# Editing a nanobody against RNA polymerase subunit sigma-70

The target is RNA polymerase subunit sigma-70: MGETDEDLWRDCITGNADAFGALFDRHADAVFRYCLSRCGSWHDAEELVSITFLEAWRQRDRLRPEKDTVLPWLLGVATNANRNRARGSRRHADFLARLPHSDPRHGQHEADHAEAVASRLDAERAVRELLDTTAGLNDGERDVVVLCLMNGIGQEEAAKTLGVRTGTVKSRLHRARAKLAAMNRDLVPIEQLDTTIVEARLP

The starting nanobody, numbered sequentially along its chain: QLQLVESGGGLVQAGGSMRLSCAASRNIASFYVGWHRQAPGKQRELVAKIEIASTSYADSVKGRFTISRDNTKNTVYLQMNSLKVEDTAVYYCAAENILLGVSYWGQGTQVTVSS

Predicted starting complex, target first:
């Protein structure tokens, strides 16, 4: 597909479901990884992806994504949807199944179920351990940690996602890293500890 | 503190297979883990990496190498198939704490592929 996100979005505004399906195919993996990082559950992440794209479709005529990519906006929709997610609701799954370009394999397994299950459990465990580590952060700090450190989203992109200035993302990351280092001193490499000064070198 | 110890290297004929192991001294579930290699006279390069819900490979090894890990054994693996002489290098296990950004390296294991 040679069309830009902006071109596809303009077609979505006119009700073109094929264009929206193309945006889903392009961004669903990145949105899913972010949703998994917020939920810690593969199943809940799949549901959150569905909610995210449904809400994005519903808001297609009221919000204008950035020229180069809709990803920061989609992640913002996902962030809000996660805060409001109703437990057990599945009504949004039908929307994704009806998209003309949806790739149903994003939530399905065709081959070795044992290997797929093991890989899914590994990712869930990693996310849950990471989220537990962030329990001491405030919401703003946790948001930038999840976006930037767990998902590799750039600081400018994270700023767009969260609706804040890039400087705010930078300062939140700085404070979050300091708090994380202080809470996890057992993970600081020995060579970073001054053997003649054992105090105060950690944040 | 995290210690990484590689094993499984050695001599293998071109076209052969070899499996490298990296034993970690603690749980590595919350780490990015990967393998790097350094051939004589060259810079160290990334070979394969496991991130959250994704893996990546250097173009030169795609389809031939597979990275995996077993968190119950605190071990990272590199399965190397269809080996080429160009794969000859010292292979290093690496782990990066995702939230702290701190990296840990093993001492390396020699892989030599003969023609």
């Amino acid at each position: 597909m040679g069309e830009t996100d902006e071109d596809l979005w303009r077609d979505c505004i006119t009700g073109n479901a094929d264009a929206f399906g193309a945006l889903f195919d392009r961004h669903a993996d990145a949105v899913f990884r972010y949703c998994l990082s917020r939920c810690g559950s593969w199943h809940d992440a799949e549901e959150l992806v569905s909610i995210t794209f449904l809400e994005a479709w519903r808001q297609r005529d009221r919000l204008r994504p950035e020229k180069d990519t809709v990803l920061p906006w989609l992640l913002g929709v996902a962030t809000n949807a996660n805060r409001n997610r109703a437990r057990g609701s599945r009504r949004h799954a039908d929307f994704l199944a009806r998209l003309p370009h949806s790739d149903p394999r994003h939530g399905q397994h065709e081959a070795d179920h044992a290997e797929a299950v093991a890989s899914r459990l590994d990712a869930e465990r990693a996310v849950r351990e990471l989220l537990d580590t962030t329990a001491g952060l405030n919401d703003g700090e946790r948001d930038v940690v999840v976006l930037c450190l767990m998902n590799g989203i750039g600081q400018e992109e994270a700023a767009k996602t969260l609706g804040v200035r890039t400087g705010t993302v930078k300062s939140r990351l700085h404070r979050a890293r300091a708090k994380l280092a202080a809470m996890n001193r057992d993970l600081v490499p020995i060579e970073q500890l001054d053997t003649t000064i054992v105090e105060a070198r950690l944040p | 503190q995290l210690q990484l110890v590689e094993s499984g290297g050695g001599l293998v004929q071109a076209g052969g297979s070899m499996r490298l192991s990296c034993a970690a001294s603690r749980n590595i579930a919350s780490f990015y883990v990967g393998w790097h290699r350094q051939a004589p006279g060259k810079q160290r390069e990334l070979v394969a990496k496991i991130e959250i819900a994704s893996t990546s490979y250097a173009d030169s090894v795609k389809g031939r190498f597979t990275i995996s890990r077993d968190n119950t054994k605190n071990t990272v693996y590199l399965q190397m198939n269809s080996l080429k002489v160009e794969d000859t290098a010292v292979y290093y296990c690496a782990a990066e704490n995702i939230l702290l950004g701190v990296s840990y390296w093993g001492q390396g294991t020699q892989v030599t592929v003969s023609s």

Each variant's structure and change in binding come from a prediction model, not from measurement.

## 1. A29V

We begin with A29V, and predicted binding is essentially unchanged. The binder's Ala29, in CDR1, rests against the target's helical residues Arg125 and Glu129. Valine keeps these neighbors and also reaches target Ala126, but the added contact brings no evident benefit. The starting design remains our parent, the best design so far.

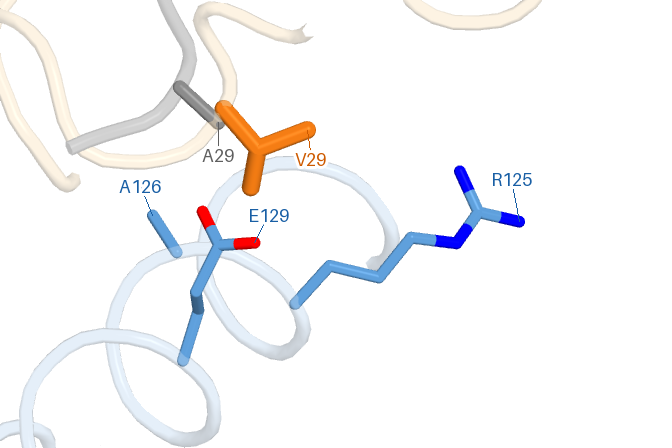
A29V, with the old side chain in gray, the new in orange, and target Arg125, Ala126 and Glu129 in blue. Each close-up shows one of several predicted models, with close polar atoms joined by dashes; the discussion ignores those that don't recur across predictions.

## 2. Y32R

Next is Y32R, which the calculation treats as about neutral. Tyr32 in CDR1 hydrogen-bonds to the backbone of target Leu149, and so does arginine. Both side chains can donate a hydrogen bond at long reach, which may explain the tie. We keep the parent.

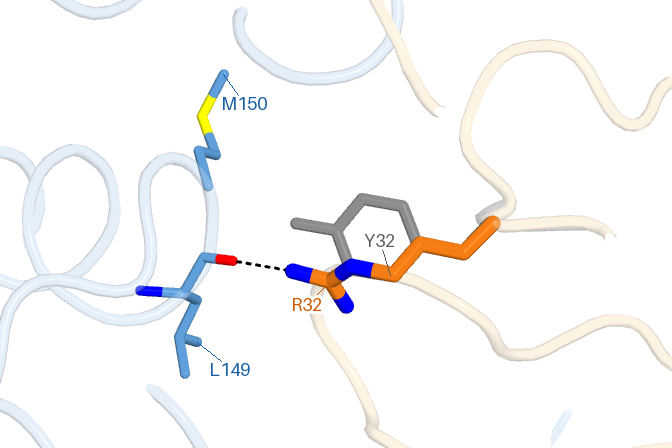
Y32R beside target Leu149 and Met150.

## 3. S30A + I52P

With S30A + I52P, we get a poorer predicted binder. In CDR1, alanine touches target Leu130 just as serine does. In CDR2, Ile52 lies against target Leu130 and Met150, whereas proline meets only Ala126. Losing that hydrophobic cover is a plausible cause, though we cannot separate the edits. Neither is kept.

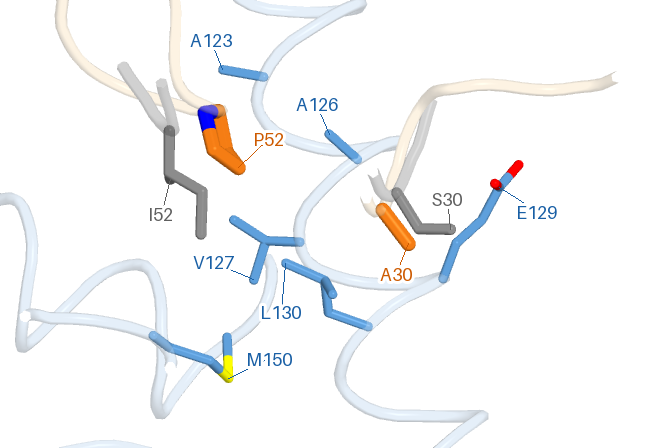
S30A and I52P near target Ala126, Leu130 and Met150.

## 4. I98P

Now take I98P, in CDR3: predicted binding is improved. Isoleucine contacts target Leu130 and Met150, while proline retains only Leu130. So where might the gain come from? The binder shifts, bringing its Ser30 against target Ala126 and its Ile52 against Ala123 and Ala126. Meanwhile, binder Gln1 and Arg26 release target Asp186, giving up a backbone hydrogen bond and a salt bridge.

Proline restricts the backbone, and it may shape CDR3 so that the other loops sit better along the helix. This candidate becomes the parent.

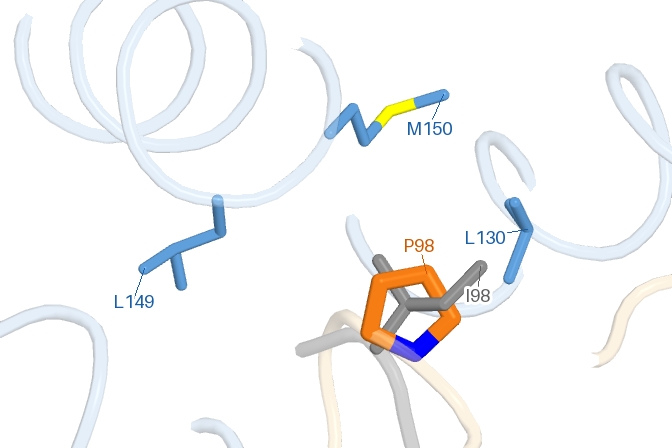
I98P with target Leu130, Leu149 and Met150.

## 5. L99Y

One residue along, L99Y is strongly disfavored by the calculation. The parent's Leu99 nestles among target Leu130, Thr133 and Met150. With tyrosine, the model cannot place the binder reliably, so we have no new contacts to read. Perhaps a broad ring with a polar tip fits this largely hydrophobic patch badly. Leucine stays.

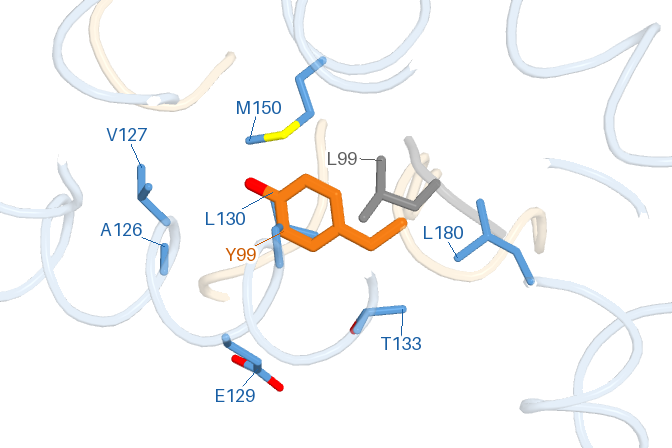
L99Y laid onto the parent's pose, among target Leu130, Thr133, Met150 and Leu180.

## 6. S56A + P98S

The candidate S56A + P98S is much less likely to bind, by the model. In CDR2, alanine loses the contact that Ser56 makes with target Leu202. In CDR3, serine trades proline's contact with target Leu130 for hydrogen bonds to Arg177 and the Leu149 backbone. The pose moves, and framework Asn71 loses its hydrogen bond to target Asp122. Notice that new hydrogen bonds need not repay lost packing, since polar groups must shed water to form them. We keep neither edit.

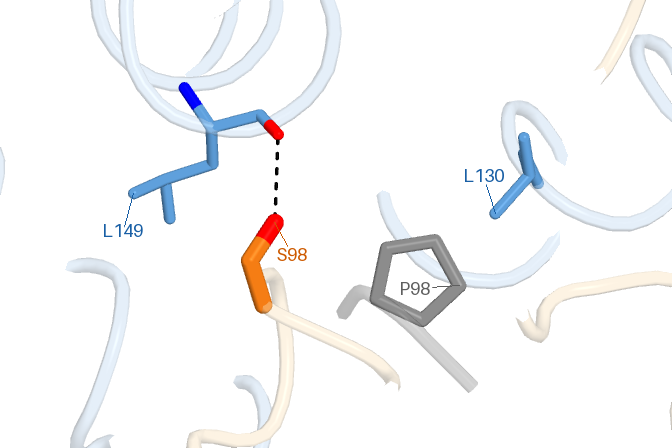
P98S next to target Leu130 and Leu149.

## 7. I52L + P98E

For I52L + P98E, predicted binding is sharply reduced. The binder's Ile52 fits against target Ala123, Ala126, Val127 and Leu130, but leucine only grazes that region. Glutamate at 98 leaves target Leu130 and merely brushes Leu149 and Arg177. The salt bridge from binder Arg26 to target Asp186 returns in the shifted pose, apparently without making up for looser packing at both edited sites. The parent stands.

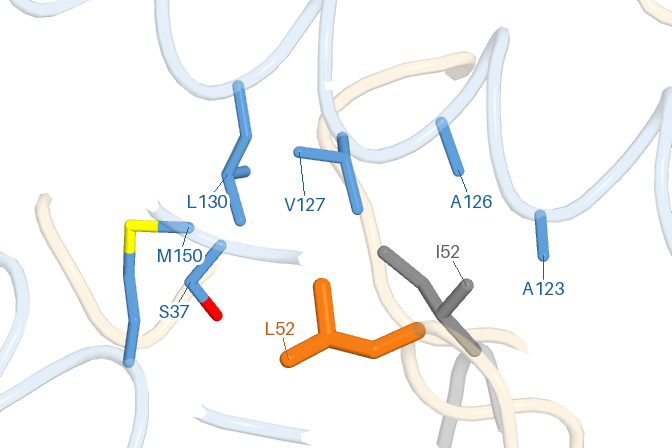
I52L among target Ala123, Ala126, Val127 and Leu130.

## 8. Y57I + E96G

The pair Y57I + E96G is computed to be highly unfavorable. Tyr57 in CDR2 skims target Leu202 and Pro203, and Glu96 in CDR3 sits near the like-charged target Glu199. Neither replacement holds a steady contact. You might expect relief from removing that charge, but the binder moves, and its Tyr32 and Leu99 both lose target Met150. Glycine may loosen CDR3, although the edit at 57 could also be responsible. Both are dropped.

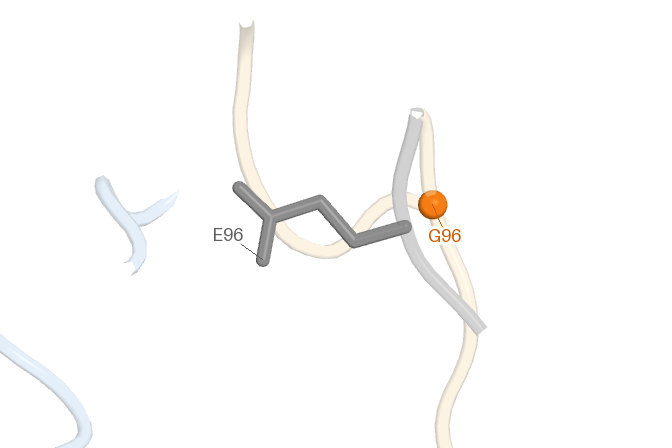
E96G with the parent laid onto the new pose, and no target residue close enough to draw.

## 9. P98W

P98W gives a far poorer predicted binder. Where proline sits against target Leu130, tryptophan leaves us without any dependable pose. Its bulk, along with the loss of proline's backbone constraint, probably disturbs the fit of CDR3. We retain proline.

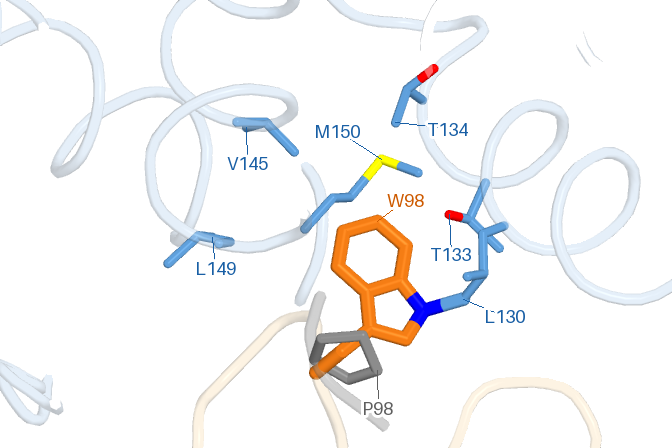
P98W with target Leu130, Thr133, Leu149 and Met150.

## 10. S56T + L99H

When we combine S56T + L99H, predicted binding is greatly reduced. In the parent, Ser56 touches target Leu202 and Leu99 meets Leu130, Thr133 and Met150; the candidate has no trustworthy placement. A polar ring at 99 would be a poor match, as tyrosine suggests, but threonine's share is unknown. The parent carries on.

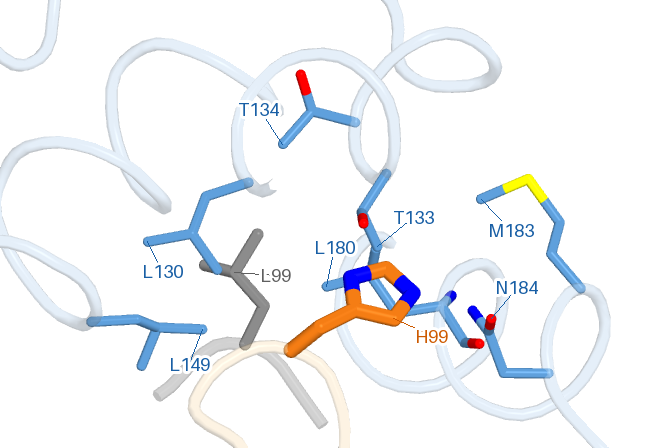
L99H laid onto the parent's pose, near target Leu130, Thr133, Leu149 and Leu180.

## 11. A53V + G101Q

A53V + G101Q is favored by the calculation. Ala53 in CDR2 hardly reaches target Arg33 and Leu36, while valine settles against both and against Trp42. In CDR3, as the pose shifts, position 101 exchanges glancing contacts with target Thr196 and Ile197 for equally faint ones with Leu149 and Arg177. Valine filling a hydrophobic gap is the more visible explanation, but no candidate isolates it. Both edits enter the parent.

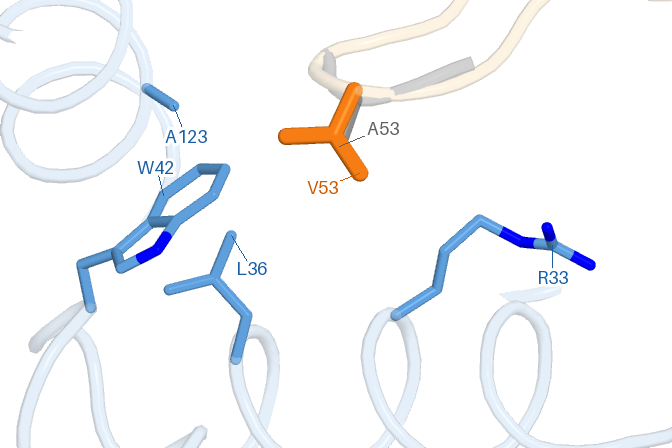
A53V facing target Arg33, Leu36 and Trp42.

## 12. P98Y

On this new parent, P98Y is computed to be very unfavorable. Tyrosine keeps the contact with target Leu130 and adds Met150. But look at CDR1: Ser30 loses target Ala126 and its hydrogen bond to Glu129, and Tyr32 loses its bond to the target's Met150 backbone. The ring seems to gain local contact at another loop's expense, so we set it aside.

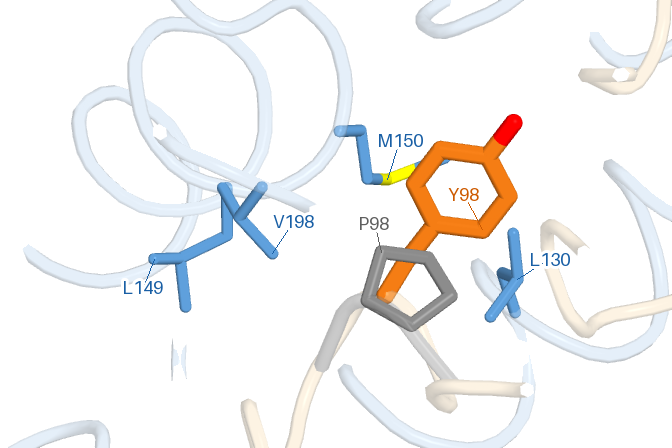
P98Y beside target Leu130, Leu149 and Met150.

## 13. R26H + Y57H

By the model, R26H + Y57H makes binding far less likely. Neither position, in CDR1 and CDR2 respectively, has a lasting target contact before or after. The pose shifts, and binder Tyr104 gains a hydrogen bond to the backbone of target Leu187. These contacts do not explain the result. We stay with the parent.

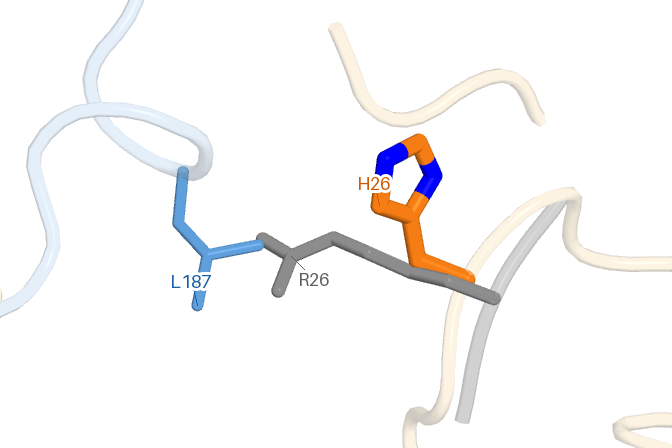
R26H near target Leu187, with the parent laid onto the new pose.

## 14. Y32I + I52V

Predicted binding is reduced with Y32I + I52V. The binder's Tyr32 leans on target Met150 and hydrogen-bonds to its backbone; isoleucine, shorter and without a side-chain donor, does neither. Valine at 52 keeps target Ala123 and Ala126 but falls short of Val127. Either loss could matter, and neither edit goes forward.

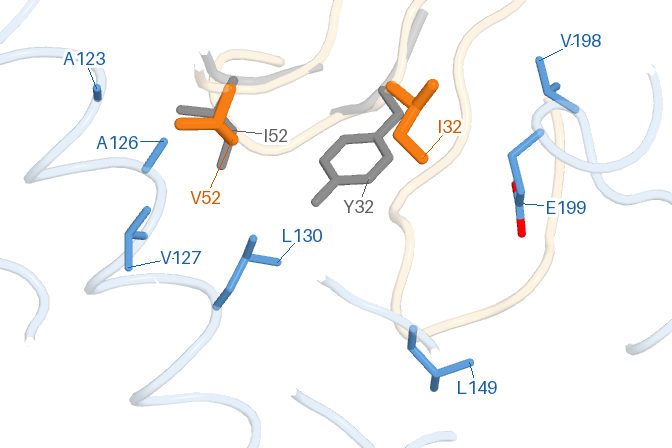
Y32I and I52V with target Ala123, Ala126, Val127 and Leu149.

## 15. A29L + S56D

A29L + S56D yields a better predicted binder. In this parent, Ala29 only just touches target Ala126, whereas leucine spreads across Asp122, Arg125 and Ala126. Even charged residues offer carbon atoms for a nonpolar neighbor to rest on. In CDR2, aspartate contacts target Leu202, which Ser56 no longer holds. Binder Leu100 loses target Leu180, but the added packing plausibly outweighs that. We carry both edits forward, with the credit undivided.

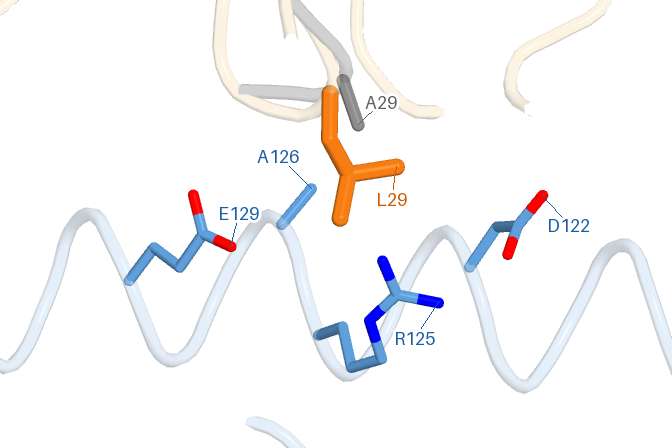
A29L along target Asp122, Arg125, Ala126 and Glu129.

## 16. E51W

E51W, in CDR2, is disfavored by the calculation. Glutamate makes only light contact with target Met150, while tryptophan presses against Arg33, Leu130 and Met150. Its neighbors give way, though: binder Ile52 loses target Val127, and binder Val53 loses target Arg33. The large ring may crowd a loop that already fits. Glu51 remains.

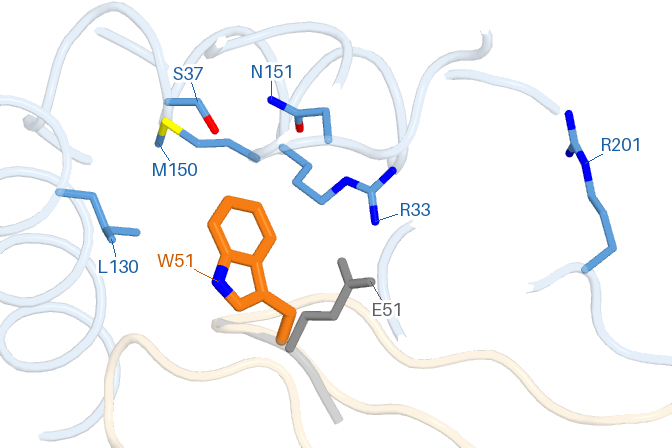
E51W among target Arg33, Leu130 and Met150.

## 17. D56S + P98I

D56S + P98I restores two starting residues, and the candidate is less likely to bind, by the model. Serine lets go of target Leu202, and isoleucine contacts Met150 as well as Leu130. The binder shifts, its Gln1 and Arg26 regaining target Asp186 while its Leu29 loses Asp122 and its Ser30 loses Ala126. This partly reverses what we see with I98P, consistent with proline steering the pose, though position 56 may contribute. The parent is retained.

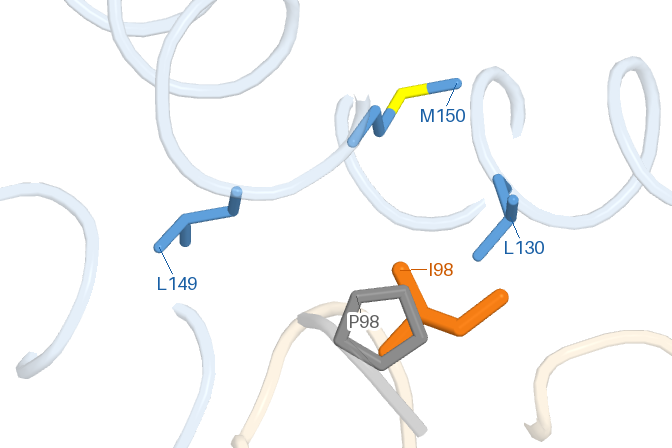
P98I near target Leu130, Leu149 and Met150.

## 18. L29F

L29F is computed to be unfavorable. In CDR1, phenylalanine keeps leucine's contacts with target Arg125 and Ala126 but loses Asp122. Gains elsewhere, including a hydrogen bond from binder Gln101 to target Arg177, do not rescue it. A flat ring may follow this helix less closely than leucine does, and leucine stays.

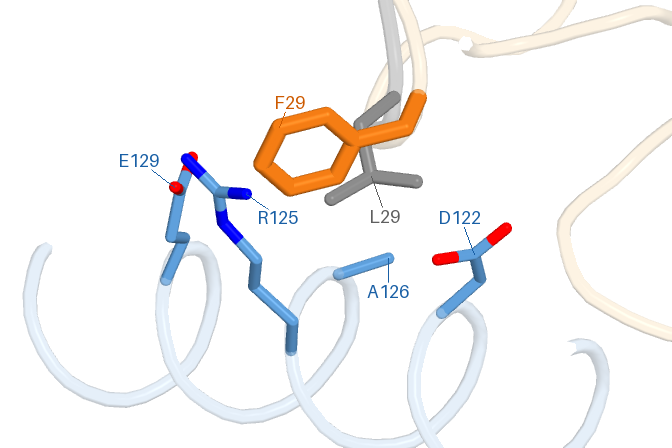
L29F alongside target Asp122, Arg125 and Ala126.

## What the predictions favor

Our best design is candidate 15, carrying A29L + A53V + S56D + I98P + G101Q. It is a far better predicted binder than the start, with a confidently modelled interface.

Its sequence: QLQLVESGGGLVQAGGSMRLSCAASRNILSFYVGWHRQAPGKQRELVAKIEIVSTDYADSVKGRFTISRDNTKNTVYLQMNSLKVEDTAVYYCAAENPLLQVSYWGQGTQVTVSS

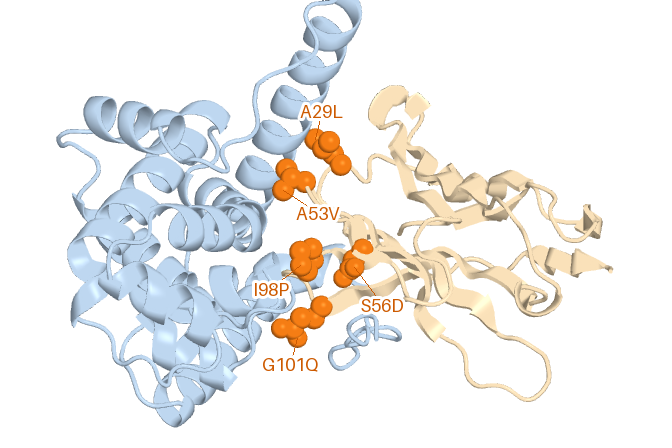
The whole final complex, with the target pale blue, the binder pale orange, and side chains that differ from the start as orange spheres.

So what does this target want? The predictions favor closely fitted, mostly aliphatic side chains along its helix from Asp122 to Thr133. On the binder, that means leucine rather than phenylalanine at 29, isoleucine at 52, and leucine at 99, which also reaches target Leu149 and Met150. Proline at 98 has the clearest support, because it improves predicted binding on its own and every candidate replacing it fares worse.

Around that core, binder Val53 covers target Arg33, Leu36 and Trp42, while binder Asp56 meets Leu202 and Gln101 meets Arg177, although each is favored only as part of a pair. Hydrogen-bonding side chains complete the modelled interface: binder Ser30 to target Glu129, Asn71 to Asp122, and a long donor at 32 to the backbone around Met150.

The predictions argue against aromatic rings at binder positions 29, 51, 98 and 99. They also caution against accepting a new salt bridge or extra local contact when it costs the other loops their fit along the helix.